Redesigning a three-helix minibinder against a DUF507 family protein

The target is a DUF507 family protein from a Deltaproteobacteria bacterium; the sequence used may be one domain of it.

Target sequence: MKIYRGKIRPISEEIVKTLTAEGDIEVSPEQMEEVILDVEAIIKEYLRLEEELNRQARDLLQIRGMSYTEFGRVRRELAEEKKIEIGDRALHWIAHQIIECFMINNRVSEIFSEDWVLRKKIIKVFDTHLGLEEQIDKEARARIKNIAEGTPEWEIEYQKIFNQLAKKKGLL

Starting minibinder: MDEEEKIEKLRERVKKIQEKKLKEAVENGEEIDIEEFMKEVKGYLYEVPEPFREKFANYMLKWLRRLARELQQ

Predicted complex (target, then binder):
């Protein structure tokens, strides 16, 4: 999953402020900034875990002498072992972590809505902000045909193409 | 199994117990008293390491209030 760093704060702020304004959760004005920071930390930690997952998958391929065609399968096996959702379920997993944070955190004093309502609204905020990044990710991947995903060469080429497309579309 | 994982499993176990009891109370037409349900939750506090007991209790209180609201629909 690709989340541009400049989107982490806007997404986190919109999640907390929307859920508060619509009566889904209760957060006092004094606590609002800290709750937003908690959501930012959850998103940042997921991105860190995903990067580490990719690195560990590459290391396993190298150590075991496996073809890079196995990268996707090894990555999924590692994710399952670590109990981390990836791919299409990544946002659902992030939304779950956010909801659990609200349950544990005393700065969120009440939660009025059911998990499925909270999850739906949280995912909608992500979808609203990340539609362009998702399009760029798909286009960048489609342009990389002769380099196996998971290689260092693939990562360099992906980032190069992603940045070019992001600049062209006004995201950078 | 680390302490965070043990606490999470205990939360899920207590959630299932409380959900069953609340649903039975509603089915029997009984009045819901959150404080009575919290007395049972407090019985589990000694299974939680001392630094985490307040967070566990607050979590379960939020859970009970949310579940009670859901069942009153």
């Amino acid at each position: 999953m690709k989340i541009y760093r400049g989107k982490i704060r806007p997404i986190s702020e919109e999640i907390v402020k929307t859920l508060t304004a619509e009566g889904d959760i209760e957060v006092s004005p004094e606590q609002m900034e800290e709750v937003i920071l908690d959501v930012e930390a959850i998103i940042k930690e997921y991105l860190r875990l995903e990067e580490e997952l990719n690195r560990q998958a590459r290391d396993l391929l190298q150590i075991r002498g496996m073809s890079y065609t196995e990268f996707g399968r090894v990555r999924r096996e590692l994710a399952e072992e670590k109990k981390i959702e990836i791919g299409d379920r990544a946002l659902h997993w992030i939304a779950h972590q956010i909801i659990e944070c609200f349950m544990i955190n005393n700065r969120v004093s009440e939660i009025f809505s059911e998990d499925w309502v909270l999850r739906k609204k949280i995912i909608k905020v992500f979808d609203t902000h990340l539609g362009l990044e998702e399009q760029i990710d798909k286009e960048a991947r489609a342009r990389i045909k002769n380099i196996a995903e998971g290689t260092p060469e693939w990562e360099i080429e992906y980032q190069k193409i992603f940045n070019q497309l992001a600049k062209k579309k006004g995201l950078l | 199994m680390d302490e965070e994982e043990k606490i999470e499993k205990l939360r899920e176990r207590v959630k299932k117990i409380q959900e069953k009891k609340l649903k039975e109370a509603v089915e029997n037409g009984e009045e819901i008293d959150i404080e009575e349900f919290m007395k049972e939750v407090k019985g589990y506090l000694y299974e939680v390491p001392e630094p985490f007991r307040e967070k566990f209790a607050n979590y379960m209180l939020k859970w009970l209030r949310r579940l009670a609201r859901e069942l009153q629909q």

No structure or outcome here was measured: each verdict on binding is a computed estimate, taken from how a structure prediction model rated the modelled interface.

1. The first variant combined R65→K and R66→Q, both on the binder's third helix, and was a far poorer predicted binder than its parent, the starting design, which was kept. In the parent, R65 formed a salt bridge with the target's E110. R66 paired with D115, hydrogen-bonded to the backbone of S113 and lay against M103 and I111. The model found no reliable placement for the variant, so its new contacts are unknown. Glutamine has no charge to offer D115, which probably hurt, though the two replacements were not separated.

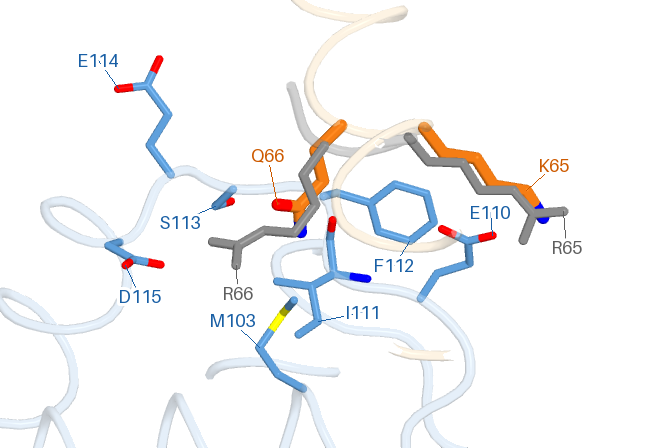
R65→K and R66→Q laid onto the earlier design's pose, with the old side chains in gray, the new ones in orange and target residues including E110, S113 and D115 in blue. Each close-up shows one of several predicted models, with close polar atoms joined by dashes; some don't hold up in repeat predictions, and the text doesn't count them.

2. Next came N58→S plus R66→M, again on helix 3. Predicted binding was greatly reduced, and the parent stayed. N58 had hydrogen-bonded to the target's N106, while R66 held its place among M103, I111, S113 and D115. Serine is polar but shorter than asparagine; methionine is greasy and uncharged. Methionine could suit M103 and I111 but cannot form a salt bridge with D115, a likely part of the problem. The complex was not modelled with confidence, so neither replacement can be blamed alone.

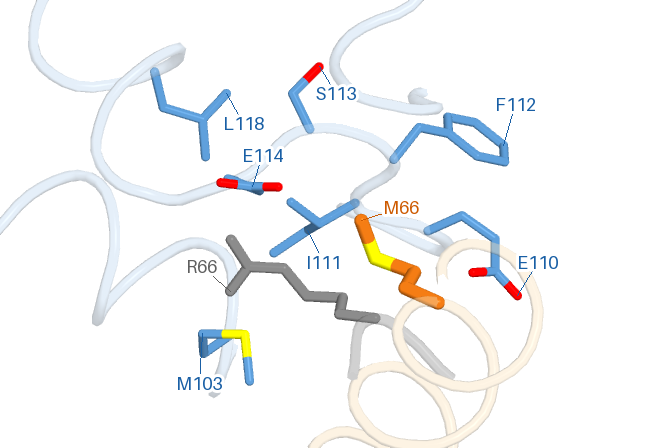
R66→M laid onto the earlier design's pose, near target residues M103, I111, S113 and L118.

3. This variant paired K55→A with R66→Q. The modelled interaction became much weaker, and the parent was retained. K55, near the start of helix 3, made only slight contact with the target's I104, so alanine gave up little there. R66 had far more to lose: its charge pairing with D115 and its hydrogen bond to the backbone of S113. That makes the glutamine the likelier culprit, but this is an inference, as the model gave no dependable pose to inspect.

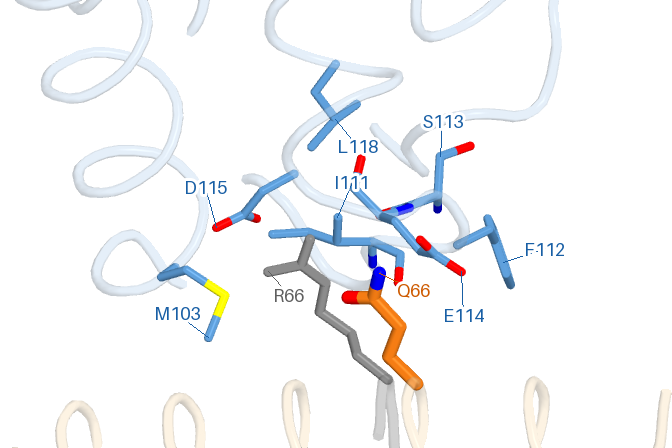
R66→Q laid onto the earlier design's pose, near target residues M103, I111, S113 and D115.

4. D2→T and E70→Q were tried together, and predicted binding improved, so this variant became the parent. D2 lies in the loop before helix 1 and had no lasting contact with the target, before or after. E70, near the end of helix 3, sat against the target's E114, two negative charges side by side. Glutamine kept that contact without the charge, and relief of repulsion is a plausible reason for the gain. K62 also settled against I111. The pair was not split, so the credit remains shared.

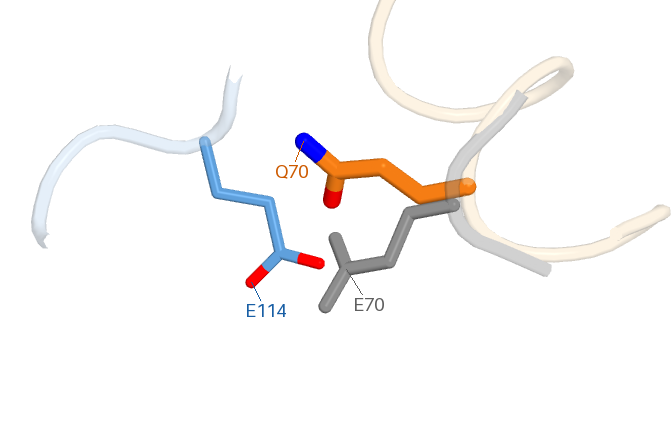
E70→Q beside target residue E114.

5. With Q70 now in the parent, R66→Q was combined with Q70→R. The result was a poorer predicted binder, and the parent was kept. This time the pose was clear. Q66 still hydrogen-bonded to the backbone of S113 but lost the salt bridge with D115 and the contacts with M103 and I111. R70 only grazed E114. Elsewhere, E5 gained a salt bridge with K83, and K55 and N58 gained contacts at I104, while Y59 lost its hydrogen bond to E100. The missing charge at position 66 probably outweighed these gains.

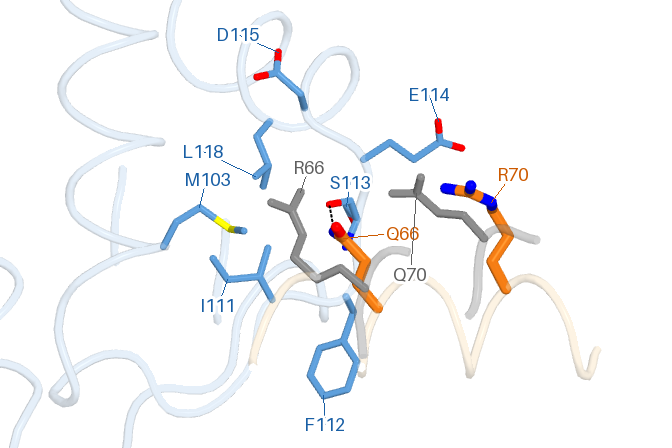
R66→Q and Q70→R, near target residues M103, S113, E114 and D115.

6. E36→A, on helix 2, was joined with L61→Q on helix 3. Predicted binding was essentially unchanged, and the parent stayed in place. Neither position had a stable contact with the target before or after, which fits the neutral result. Small shifts appeared elsewhere: K55 moved against I104, Y59 lost its hydrogen bond to E100 and its contact with I104, and K62 lost its contact with I111. These did not add up to a noticeable predicted effect.

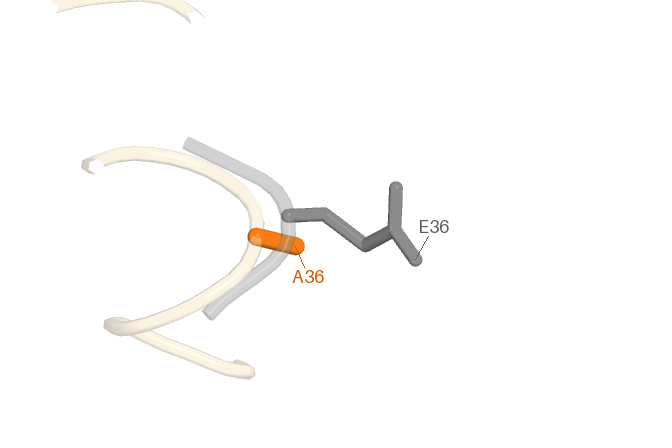
E36→A, with no target residue close enough to be drawn.

7. Two arginines on helix 3 were replaced with leucine: R66→L plus R69→L. This was predicted to be strongly deleterious, and the parent was kept. R66 had its links to D115 and S113, while R69 formed a salt bridge with E110, hydrogen-bonded to the backbone of I111 and lay against F112. Leucine might suit I111 or F112, but it can neither pair with an acid nor make a side-chain hydrogen bond. Losing two positive charges beside acidic residues is the probable reason, though the model could not place the variant.

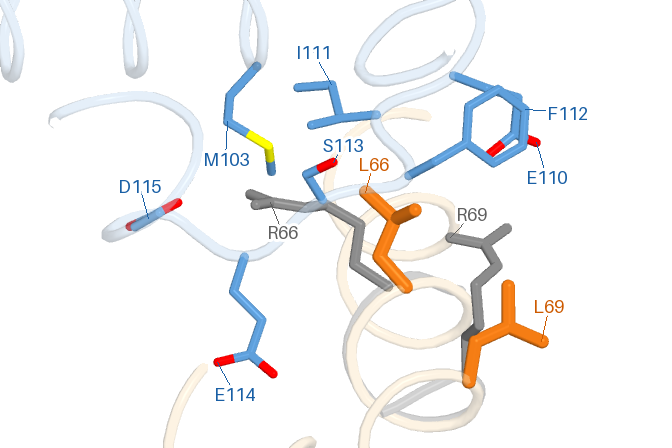
R66→L and R69→L laid onto the earlier design's pose, near target residues E110, I111, F112 and D115.

8. N58→Q was tested with R66→Q, and computed binding went down sharply; the parent was not replaced. N58 had been hydrogen-bonded to N106 and in contact with it. Glutamine carries the same amide group on a longer side chain, so the change there was one of size rather than polarity. At position 66, the charge facing D115 was lost once more. Either change could have contributed, and without a trustworthy pose the contacts cannot divide the blame.

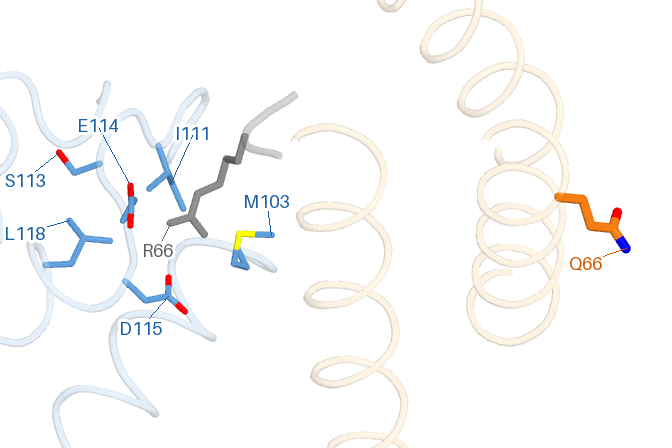
R66→Q laid onto the earlier design's pose, near target residues M103, I111, S113 and D115.

9. W63→F and Q70→R, both on helix 3, made up this variant. It was a better predicted binder and became the parent. W63 had rested on M103, and the smaller F63 touched that residue only lightly. At position 70, neutral glutamine gave way to an arginine that formed a salt bridge with E114. E54 gained a hydrogen bond to N106, K55 and N58 gained contacts at I104, and Y59 lost its hydrogen bond to E100. The new opposite-charge pair is the most evident reason for the gain, but the phenylalanine's share is unknown.

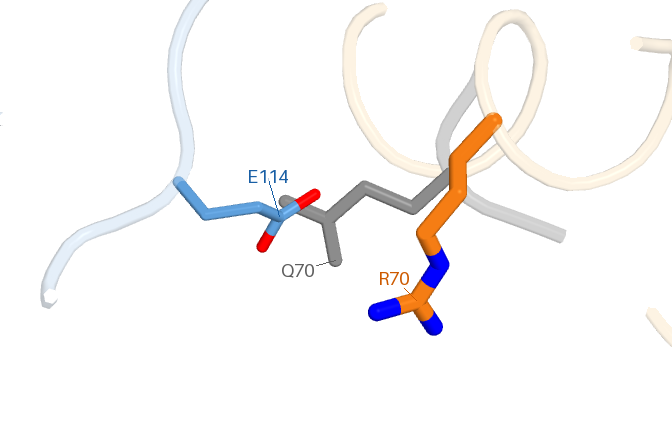
Q70→R beside target residue E114.

10. Next, K62→I was paired with R66→F, placing two hydrophobic side chains mid-helix. The modelled interaction weakened greatly, and the parent was kept. K62 had hydrogen-bonded to the backbone of F102, M103, N105 and V108 while also lying against M103 and I111. R66 was bound to S113 and D115 and touched I111 and F112. Isoleucine and phenylalanine could keep some greasy contact but none of the polar links, a likely cause of the drop. No firm pose emerged to show what remained.

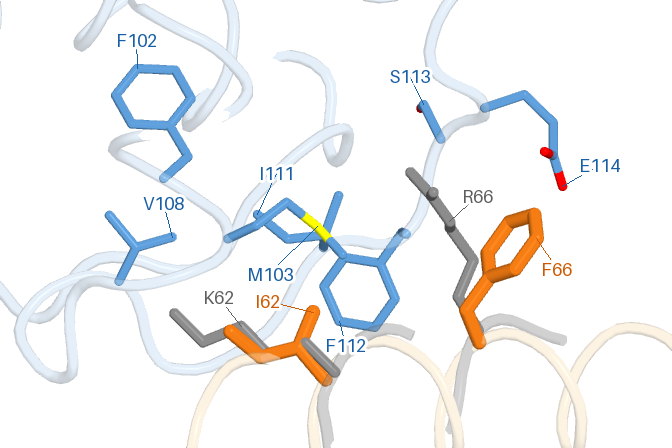
K62→I and R66→F laid onto the earlier design's pose, near target residues F102, M103, V108 and S113.

11. R11→F, on helix 1, was combined with R65→F on helix 3. Predicted binding fell steeply, leaving the parent unchanged. Each arginine had formed one salt bridge with the target, R11 with E100 and R65 with E110. Phenylalanine is uncharged and cannot replace either. Losing both pairings at once probably accounts for much of the result, but the variant does not show which mattered more, and the model was unsure how it would sit.

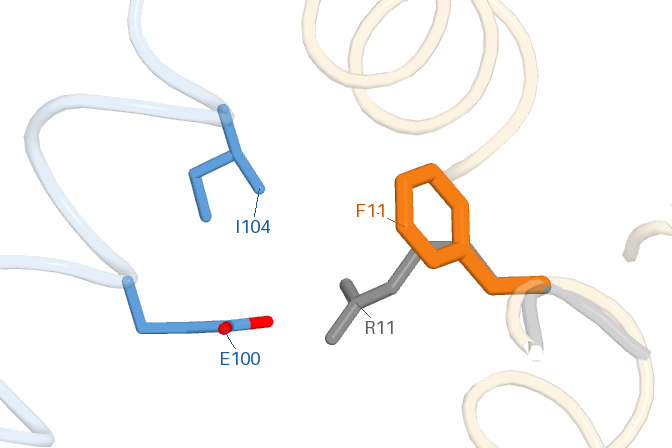
R11→F laid onto the earlier design's pose, near target residues E100 and I104.

12. F63→H was joined with R69→Q, and the variant was a far poorer predicted binder; the parent stayed. Here the modelled contacts could be compared. H63 touched M103 as lightly as F63 had. Q69 still lay against F112 but lost both the salt bridge with E110 and the hydrogen bond to the backbone of I111. The contacts therefore point to position 69, where a neutral side chain could not replace arginine's charge, although histidine's effect was not tested separately.

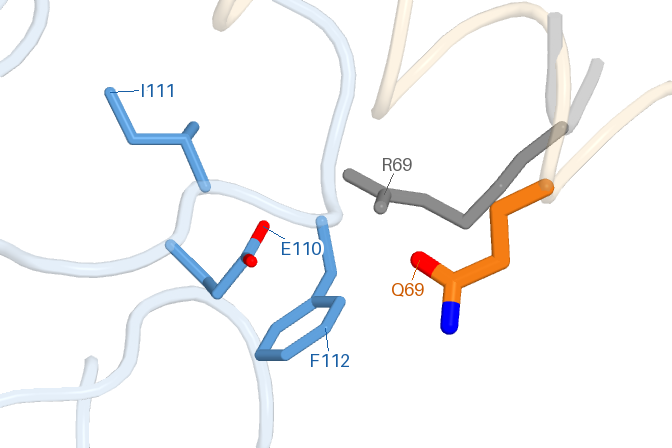
R69→Q, near target residues E110, I111 and F112.

13. Two lysines on helix 3 were replaced with aromatic residues: K55→F plus K62→F. This was predicted to be highly unfavorable, and the parent was retained. K55 lay against I104, a contact that phenylalanine might in principle keep. K62 was tied to the backbone of four target residues, F102, M103, N105 and V108, and phenylalanine's side chain cannot hydrogen-bond in that way. That loss is the likelier reason, but the binding pose was not resolved and the two replacements came as a pair.

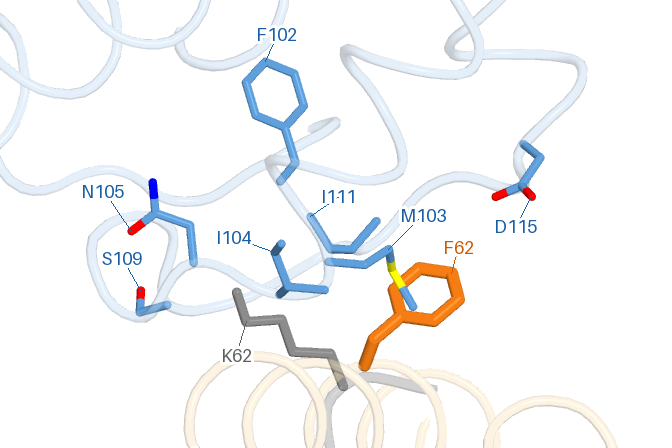
K62→F laid onto the earlier design's pose, near target residues F102, M103, N105 and I111.

14. N58→Y and R69→I were introduced together. Computed binding dropped by a large margin, and the parent was kept. N58 now hydrogen-bonded to the backbone of I104 and lay against that residue; tyrosine is polar too, but much bulkier. R69 supplied the salt bridge with E110 and the hydrogen bond to the backbone of I111, neither of which isoleucine can make. Both the extra size and the missing charge are plausible causes, and the uncertain pose does not separate them.

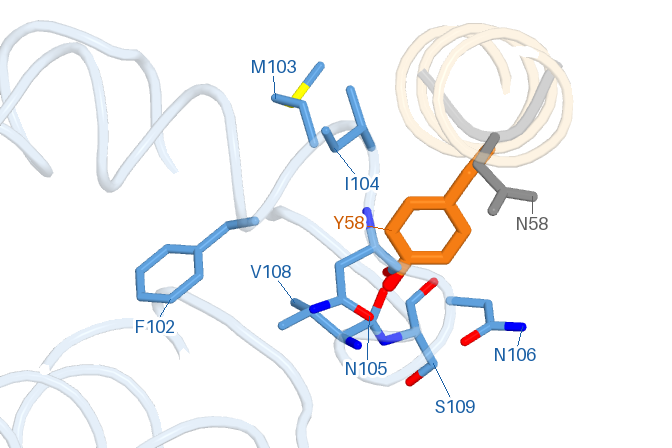
N58→Y laid onto the earlier design's pose, near target residues M103, I104, N105 and N106.

15. This variant carried K62→E, a reversal of charge, and R66→K, which kept the positive charge. It was predicted to bind far less well, and the parent stayed. K62 had its cluster of hydrogen bonds to the target's backbone, and R66 had D115 and S113. Lysine could still attract D115, though it has fewer hydrogen-bonding groups than arginine. Glutamate was the more drastic change and perhaps the more harmful, but the model settled on no clear arrangement.

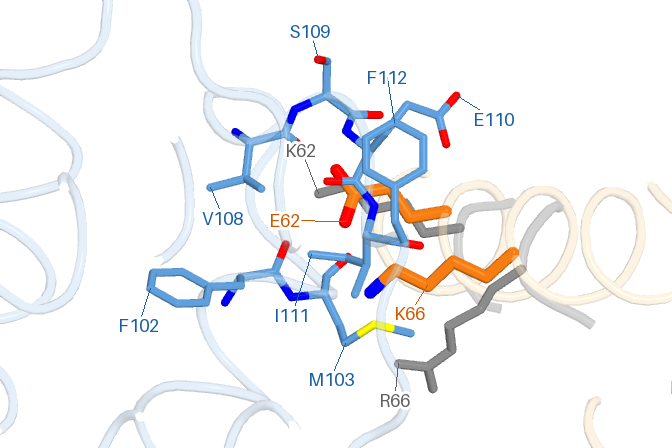
K62→E and R66→K laid onto the earlier design's pose, near target residues F102, M103, V108 and I111.

16. R69→V was combined with R70→K near the end of helix 3. The modelled interaction became much weaker, so the parent was kept. R69 had paired with E110, bonded to the backbone of I111 and touched F112; R70 had paired with E114. Lysine keeps the positive charge at position 70, whereas valine is short, greasy and neutral. The loss at position 69 is therefore the likelier cause, an inference that the poorly defined pose could not confirm.

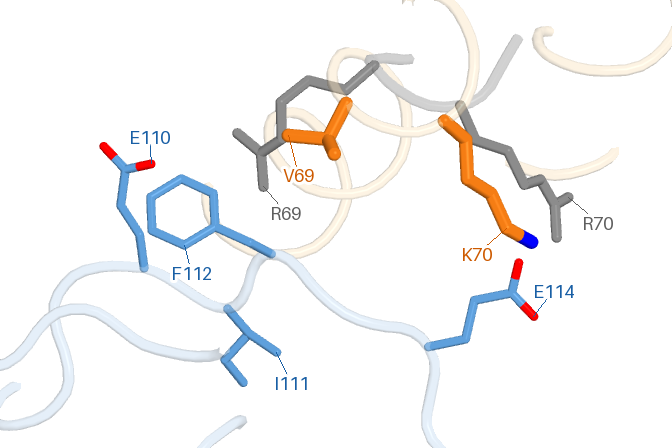
R69→V and R70→K, near target residues E110, I111, F112 and E114.

17. N58→K and F63→S were tested together, and predicted binding was severely reduced; the parent was not replaced. N58 had its hydrogen bond to the backbone of I104 and its contact with that residue. Lysine is longer and charged, a marked change at a spot filled by a compact neutral side chain. F63 had only light contact with M103, and serine is smaller and more polar. The contacts do not show which replacement did more harm, since no dependable complex was predicted.

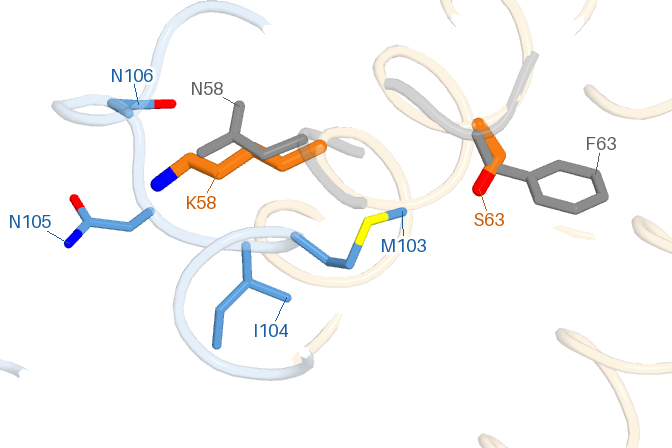
N58→K and F63→S, near target residues M103, I104, N105 and N106.

18. K9→A, on helix 1, was paired with K55→A on helix 3. Predicted binding improved, and the variant became the parent. K9 had no stable contact with the target, and neither did A9. K55 had lain against I104, and the smaller A55 still did. An uncharged side chain may suit greasy I104 better than lysine, but the contacts here barely changed and do not really explain the gain. Nor can it be assigned to one of the two replacements.

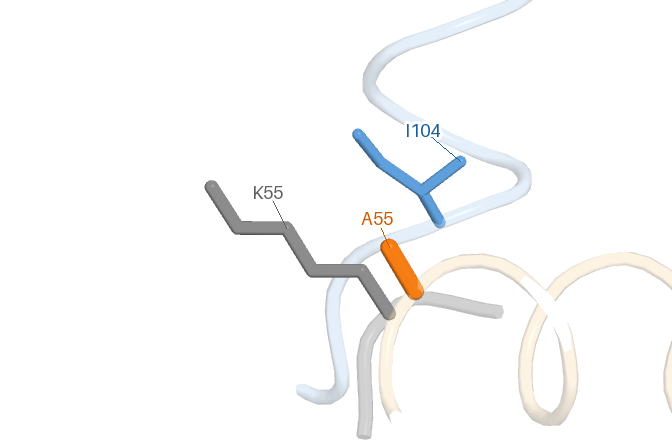
K55→A beside target residue I104.

That last variant was the overall best, and a far better predicted binder than the starting design. It carries D2→T, K9→A, K55→A, W63→F and E70→R.

Final design: MTEEEKIEALRERVKKIQEKKLKEAVENGEEIDIEEFMKEVKGYLYEVPEPFREAFANYMLKFLRRLARRLQQ

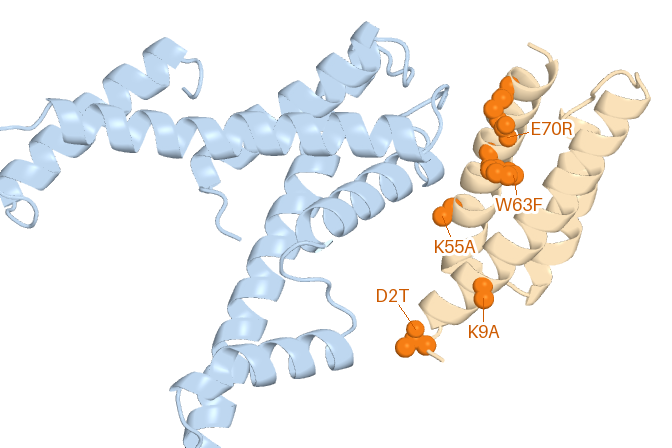
The whole final complex, with the target in pale blue, the binder in pale orange and the side chains that differ from the start shown as orange spheres.

What this target wants from a binder, as far as these predictions go, is a third helix rich in positive charge. The target offers E110, E114 and D115 close together, and the final model meets them with R65 and R69 on E110, R70 on E114 and R66 on D115. On helix 1, R11 pairs with E100 and E5 with K83.

The predictions favor keeping arginine at 66 and 69. Every variant that changed either one was predicted to be worse, whether the new side chain was neutral, greasy or, at 66, lysine. All of these carried a second replacement, so the evidence is consistent but not isolated. R11 and R65 also look worth keeping, on thinner evidence.

Position 62 appears to need a lysine that can reach the backbone of F102, M103, N105 and V108 while lying against M103 and I111; isoleucine, phenylalanine and glutamate all came out much worse, always in company. Position 58 seems to favor compact, neutral asparagine, near I104 and N106, with the same caveat.

Position 70 should not be acidic beside E114: glutamine and then arginine each appeared in an improved variant. Position 55 tolerates a small alanine against I104, and position 63 accepts phenylalanine. The main things to avoid are negative charge facing the target's acids, and greasy side chains where an arginine or lysine holds polar contacts.